# Shaping a nanobody against 5-formyltetrahydrofolate cyclo-ligase

The starting design is a 125-residue nanobody (VHH) that sets all three CDR loops against its target, 5-formyltetrahydrofolate cyclo-ligase from Exiguobacterium. Every structure and every change in binding described here is predicted, not measured.

Target sequence: MLDKQTLRHAVHEQIRLLENRAVADAAIIHTVAALPEWRDAESVALTLSFGLEVDTRPLIHLAWQAGKTVLVPKVTKAGLTFHPLKSFDDVEPGVMGILEPTTPRVDASVDLCVVPGRVFDRCGYRIGWGGGYYDRFLTTYPGRTLSIAYDVQVLPEIPIESHDIPVELIVTERELIRCMQSSS

Starting design: DVQLVESGGGLVQPGGSLRLSCAASGFTSDFLVDGWFRQAPGKEREFIGAINTRTGSTYYADSEQGRFTISRDNSKNTLYLQMNSLRPEDTAVYYCAKAYGVGPGFPNPDEYDYWGQGTLVTVSS

A model of the two together, with the target as the first chain:
Amino acid sequence: MLDKQTLRHAVHEQIRLLENRAVADAAIIHTVAALPEWRDAESVALTLSFGLEVDTRPLIHLAWQAGKTVLVPKVTKAGLTFHPLKSFDDVEPGVMGILEPTTPRVDASVDLCVVPGRVFDRCGYRIGWGGGYYDRFLTTYPGRTLSIAYDVQVLPEIPIESHDIPVELIVTERELIRCMQSSS
Amino acid sequence: DVQLVESGGGLVQPGGSLRLSCAASGFTSDFLVDGWFRQAPGKEREFIGAINTRTGSTYYADSEQGRFTISRDNSKNTLYLQMNSLRPEDTAVYYCAKAYGVGPGFPNPDEYDYWGQGTLVTVSS
């Protein structure tokens, strides 16, 4: 099995080679919007995508159009906090130019959390953007989980640590994966 | 192929200064974060600071704020670490690193996609 750094590099290069990423993004968004997990959620947590990630902004717009509460996570020393996003005027560049919410944190329940990642397996485990903060958050999170990804980001096998928490669903431009936890 | 090569390390007396360089080849504008880390023997890699390559925004670990300065020369594709007021505790192998994206985990070494070989800095009393 390749290490995390090698997998992240290989997957990044595959994403760079994708043709028609806008078409893939639209297919992913269309599938997410049709999910019962999406339709039933009154509140959703979504990141503001960057770089070669699947674009989350159209999904944010769909959530607003459907009257859902959109919450954006912010990393703090104490973990993830969630902040309402009512328009893109509610964010500004923060540390390292990362867009951060300007709204106050809330203790609102999150019905569906869209969890970011860079590499996934078919069991819902992820190699992420760092810190393990989603794995810690997910330990006590009672709601539903979903990741969006390009098909090339989903591999047969990735390195997994004992306290990693898998997501329940992965949506790619090619399929919906309802994940099963792998045996250790 | 992406390649990072650090230079400028060596022996320095306490209170002295060094400037480390990290020459990069094969990189594209896709890399958004350049970081500096160090590793003393038997310890884990410690974050020093990072720079967003597109905006120039910098961030430094609390312990290093004020003594170290990160800069880039985009025309030479070179990253710098200026270290002042060096102490024996700064003795370590210093690494530069690059990451494809800037996320909130940027101080975590696991978020970096490429690493240099390191350059040794020894601060002897």

Numbering runs sequentially along each chain, without an antibody scheme. Residues introduced by "target" belong to the enzyme, and all others to the binder.

V33, A50, S57, Y59, V102 and F106 gather around target M96, a loop residue whose backbone forms a hydrogen bond with N52. In CDR3, E111 lies against target W129 and G130, Y100 and Y114 meet a helix at target H9, and D113 forms salt bridges with target R8 and R118. In CDR1, D30 pairs with target R16.

Each candidate is compared with the parent sequence, meaning the best design so far.

## 1. E111R

Q: Evaluate E111R: is the predicted binder better, worse or equivalent?

A: Better, and it becomes the parent sequence. In CDR3, glutamate touches target W129 and G130 and hydrogen-bonds to the latter's backbone. Arginine keeps only the tryptophan contact and brings its positive charge near target R118. These contacts do not explain the gain.

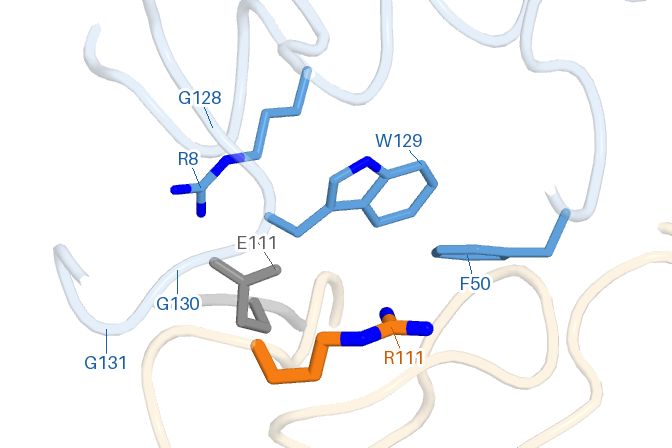
E111R near target F50, W129 and G130, with the old side chain gray, the new one orange and target residues blue. These views use one predicted model apiece and draw its polar contacts as dashes; some don't hold up in repeat predictions, and the text doesn't count them.

## 2. N52V

Q: If we make N52V, do we lose affinity?

A: Yes, predicted affinity falls sharply, so N52 stays. This CDR2 asparagine hydrogen-bonds to the backbone of target M96, which valine's hydrocarbon side chain cannot do. That may explain the loss, although the variant cannot be placed reliably on the target.

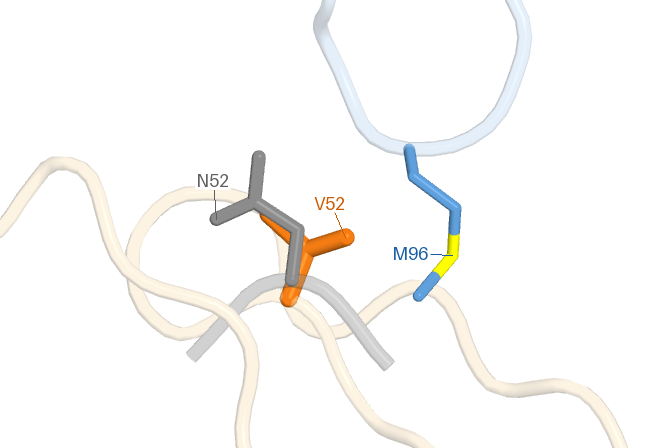
N52V beside target M96.

## 3. V102L

Q: Does V102L reduce how well the binder holds the target?

A: No, the modelled hold becomes firmer, and L102 is carried forward. Valine at this CDR3 position only grazes target F50, M96, G97 and I98, while leucine settles against target G97 and I98. Its extra carbon probably supplies the reach for closer nonpolar packing.

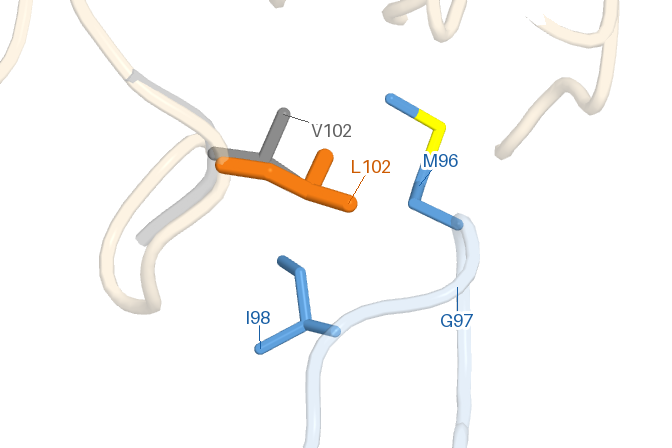
V102L beside target M96, G97 and I98.

## 4. R111E

Q: How does R111E fare compared with the parent sequence?

A: It is predicted to fare worse, so R111 stays. In this parent, arginine rests on target F50 and W129. Glutamate keeps the tryptophan contact and hydrogen-bonds to the backbone of target G130 and G131, but leaves the phenylalanine. Elsewhere, target M96 gains L102 and loses V33, and D110 leaves target G130. The aromatic patch may suit arginine's long, flat-ended side chain better than a carboxylate.

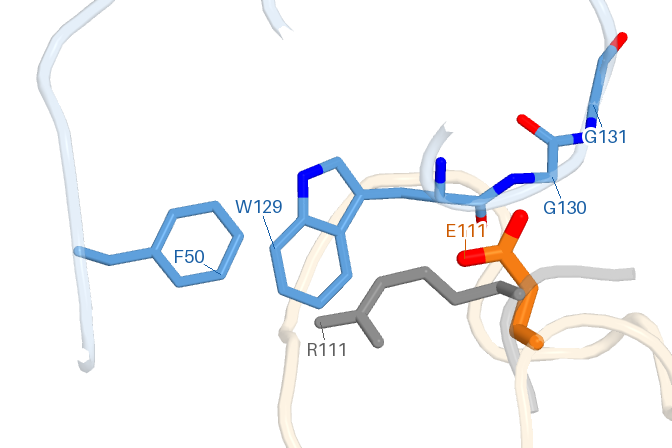
R111E among target F50, W129, G130 and G131.

## 5. D30L/G103M

Q: Does D30L/G103M sacrifice binding strength?

A: Yes, much of the predicted strength is lost, and neither replacement is kept. In CDR1, D30 has a hydrogen bond to target H12 and a salt bridge to target R16, which leucine trades for contact with target G51 and L52. In CDR3, G103 skims target F50 and I98, whereas methionine reaches target W129. The lost polar pairing or the loss of glycine's flexibility could be responsible.

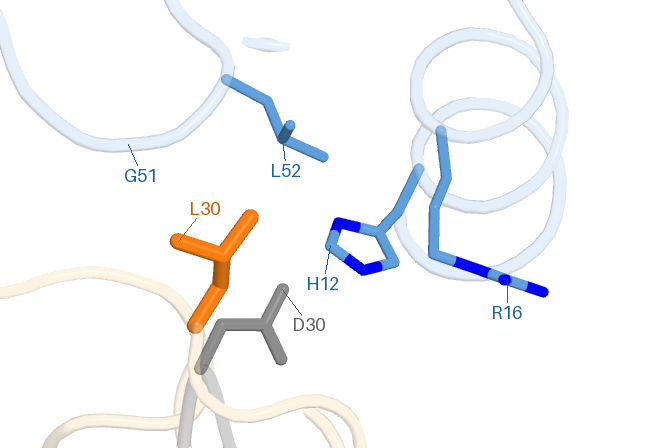
D30L with target H12, R16, G51 and L52.

## 6. N52M

Q: Would you expect N52M to help the binder engage the target?

A: No, it is expected to hinder engagement severely, and N52 stays. No dependable bound arrangement emerges. Methionine is longer and more flexible than valine, yet it too lacks the amide that bonds to the backbone of target M96, suggesting that this polar link matters.

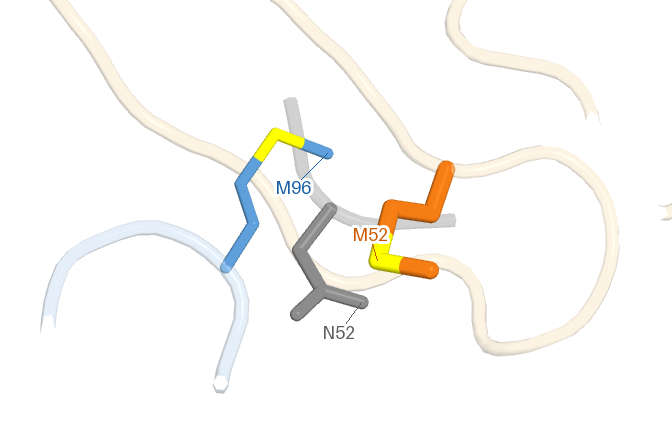
N52M beside target M96.

## 7. A99S/G103R

Q: Evaluate A99S/G103R: better binder, worse binder or equivalent?

A: A worse binder, by prediction, so the parent sequence stands. In CDR3, neither alanine nor serine at 99 touches the target consistently. Unlike the glycine it replaces, R103 lies firmly against target F50 and W129 and forms a salt bridge with target E53. However, R111 loses target W129, F106 loses target V95 and D110 loses target G130. The new arginine may displace its neighbors, but its effect is not isolated.

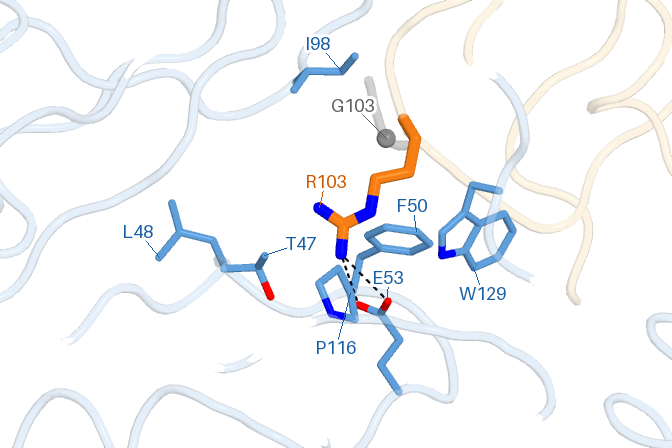
G103R with target F50, E53, I98 and W129.

## 8. G101D/R111E

Q: If we make G101D/R111E, do we lose affinity?

A: Yes, computed affinity falls, and the pair is dropped. G101 in CDR3 only brushes target F50. Aspartate packs there, hydrogen-bonds to target W129 and pairs with target R118. E111 again gives up target F50 while bonding to nearby target backbone. R111E also loses alone, and the aspartate's added contacts do not rescue it.

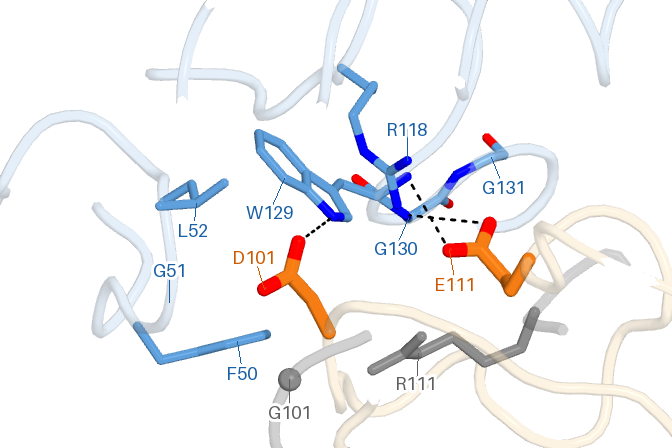
G101D/R111E with target F50, R118, W129, G130 and G131.

## 9. N52M/D110T

Q: Does N52M/D110T loosen the binder's hold?

A: Yes, the predicted hold is far weaker, and neither replacement is kept. In the parent, N52 bonds to target M96, while D110 in CDR3 touches target G130 and makes a backbone hydrogen bond to target R8. The variant's position is too uncertain to assign contacts. N52M alone causes a large loss, so we learn little about D110T.

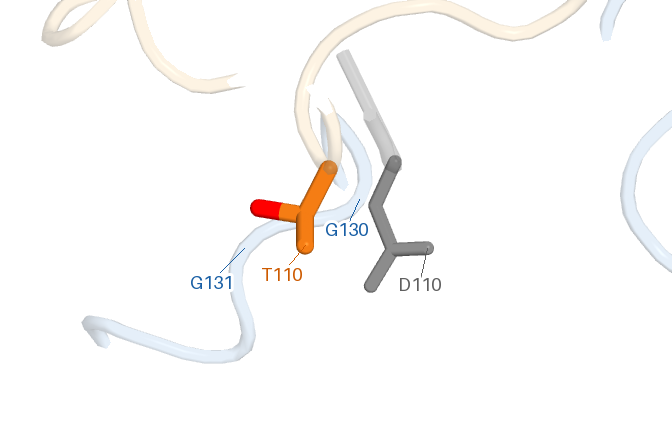
D110T near target G130 and G131.

## 10. A99S/R111Y

Q: How does A99S/R111Y fare against the parent sequence?

A: It fares better in the prediction, and both replacements are carried forward. Tyrosine keeps arginine's contact with target W129, though not with target F50. S99 lightly touches the same tryptophan, where alanine has no steady partner. In CDR1, F27 and D30 gain packing against target R16 and H12, respectively. An uncharged aromatic ring plausibly suits the tryptophan, but neither replacement can take sole credit.

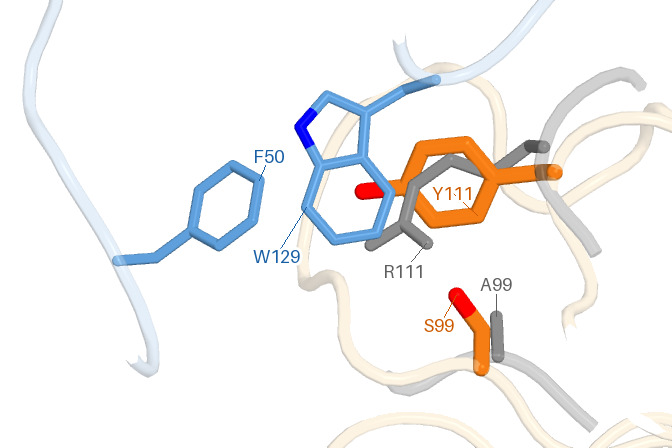
A99S/R111Y with target F50 and W129.

## 11. F27T/Y112A

Q: Does F27T/Y112A sacrifice binding strength?

A: Yes, modelled strength drops steeply, so the parent sequence stands. F27 lies against target R16, which the smaller threonine hardly reaches. In CDR3, A112 preserves tyrosine's backbone hydrogen bond to target Q5. Yet F106 leaves target I98 and Y111 leaves target W129, while P104 and G105 find new partners. CDR3 appears to shift, although either replacement could cause the loss.

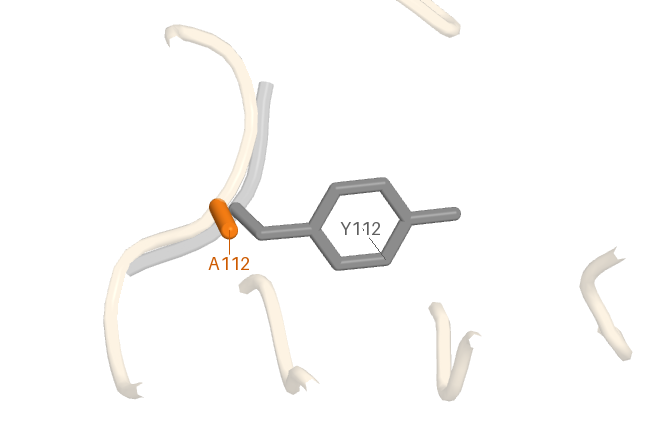
Y112A, with no target residue near enough to draw.

## 12. L102G

Q: Would you expect L102G to help engagement?

A: No, it is predicted to hinder engagement, and L102 stays. Leucine presses against target I98, while glycine only skims target F50 and I98. As with valine, the shorter residue seems unable to fill this hydrophobic space.

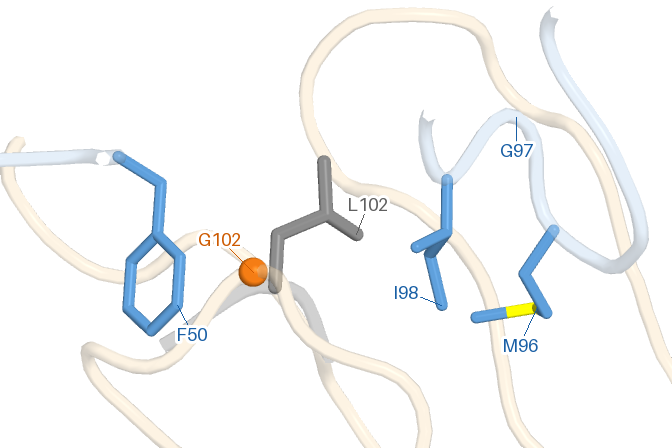
L102G with target F50, M96, G97 and I98.

## 13. Y100W

Q: Evaluate Y100W: is predicted binding better, worse or equivalent?

A: Worse, so Y100 stays. This CDR3 tyrosine rests against target H12 and W129. Tryptophan keeps both, adds a hydrogen bond to the histidine and reaches target R118. The contacts do not explain the loss, though the larger ring may fit less comfortably.

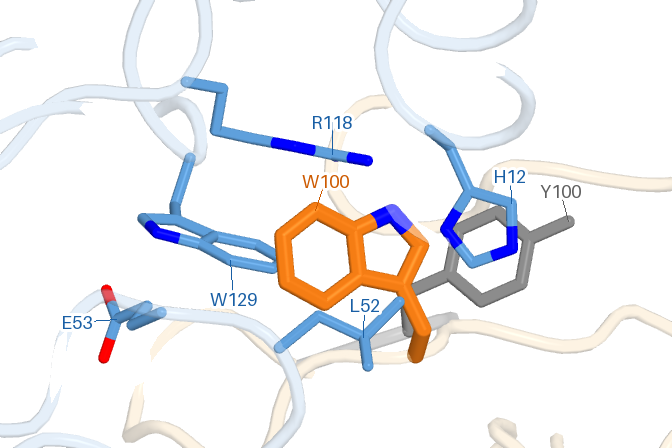
Y100W with target H12, R118 and W129.

## 14. Y112R

Q: If we make Y112R, do we lose affinity?

A: Yes, predicted affinity falls greatly, and Y112 stays. Tyrosine bonds to target Q5 through its backbone, which arginine could also do in principle, yet the variant has no trustworthy placement. The ring may support the shape of CDR3, an inference that also fits F27T/Y112A.

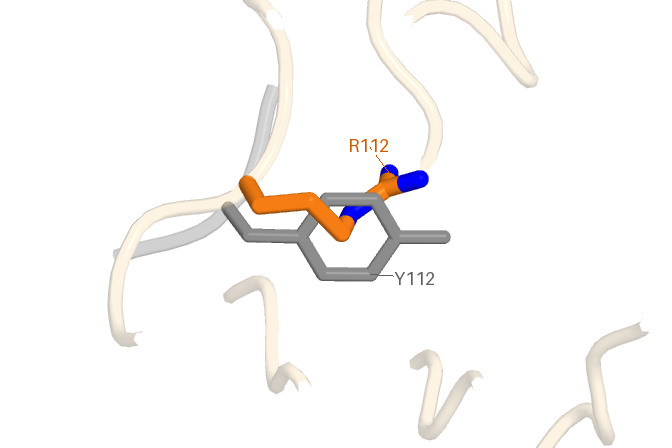
Y112R, with no target residue within drawing distance.

## 15. Y59F/Y114R

Q: Does Y59F/Y114R reduce the binder's hold on the target?

A: No, the computed hold is about the same, and the parent sequence is retained. In CDR2, F59 covers target V95 and M96 as tyrosine does, suggesting that the hydroxyl is dispensable. In CDR3, R114 keeps tyrosine's contact with target H9. That histidine gains hydrogen bonds with D1 and Y100 and loses one with D113. Opposing effects could be cancelling.

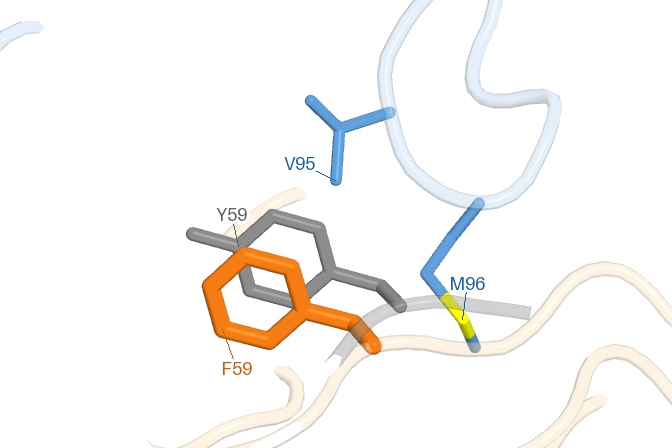
Y59F beside target V95 and M96.

## 16. L32K/N52V

Q: How does L32K/N52V compare with the parent sequence?

A: It is predicted to fare far worse and is discarded. L32 in CDR1 grazes target F50 and G51, while lysine finds no lasting partner. V52 touches target M96 without asparagine's hydrogen bond, and V33 and A50 lose that methionine. The earlier N52V result could account for this, leaving the effect of L32K unknown.

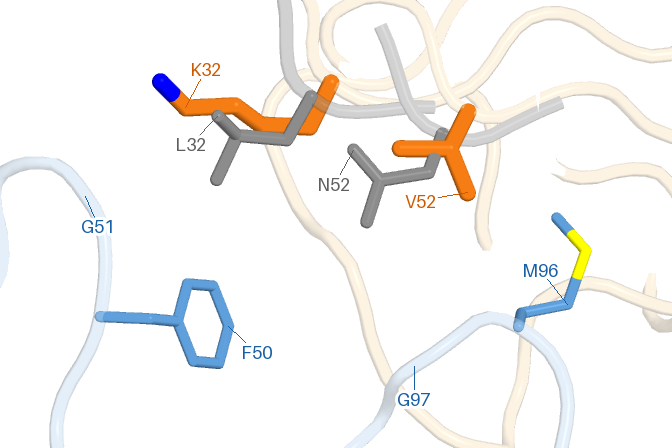
L32K/N52V with target F50, G51, M96 and G97.

## The resulting design

The best design is candidate 10, which differs from the start by A99S/V102L/E111Y. Its predicted binding is far better than the starting design's, and its interface is modelled with confidence.

Final design: DVQLVESGGGLVQPGGSLRLSCAASGFTSDFLVDGWFRQAPGKEREFIGAINTRTGSTYYADSEQGRFTISRDNSKNTLYLQMNSLRPEDTAVYYCAKSYGLGPGFPNPDYYDYWGQGTLVTVSS

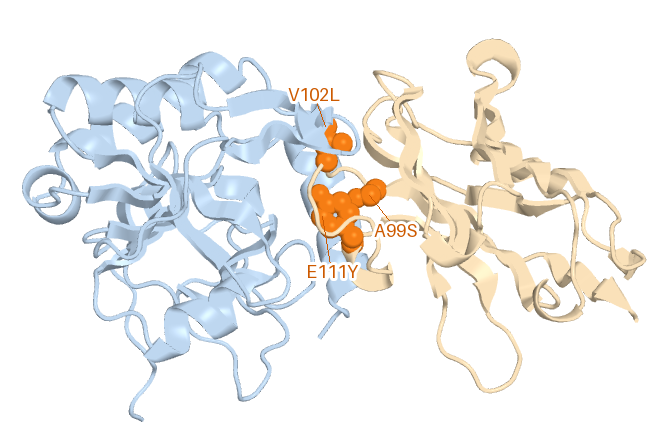
The final complex, with the target pale blue, the binder pale orange and side chains that differ from the start as orange spheres.

## What this target wants

The predictions favor enclosing target M96 with V33, A50, S57, Y59 and F106, while asparagine at 52 bonds to its backbone. Nearby, P104 meets target V75, and leucine at 102 suits target I98 better than shorter residues do.

At target W129, they favor tyrosine at 100, and tyrosine at 111 together with serine at 99. Along the target helix, the favored design keeps aromatic F27 on target R16 and polar D30 on target H12, while acidic D113 pairs with target R118. Phenylalanine at 59 and arginine at 114 are tolerated together.

The predictions argue against valine or methionine at 52, glutamate at 111, tryptophan at 100 and, apparently, removing the ring at 112. Large residues at 103 are also suspect, though they appear only alongside other replacements.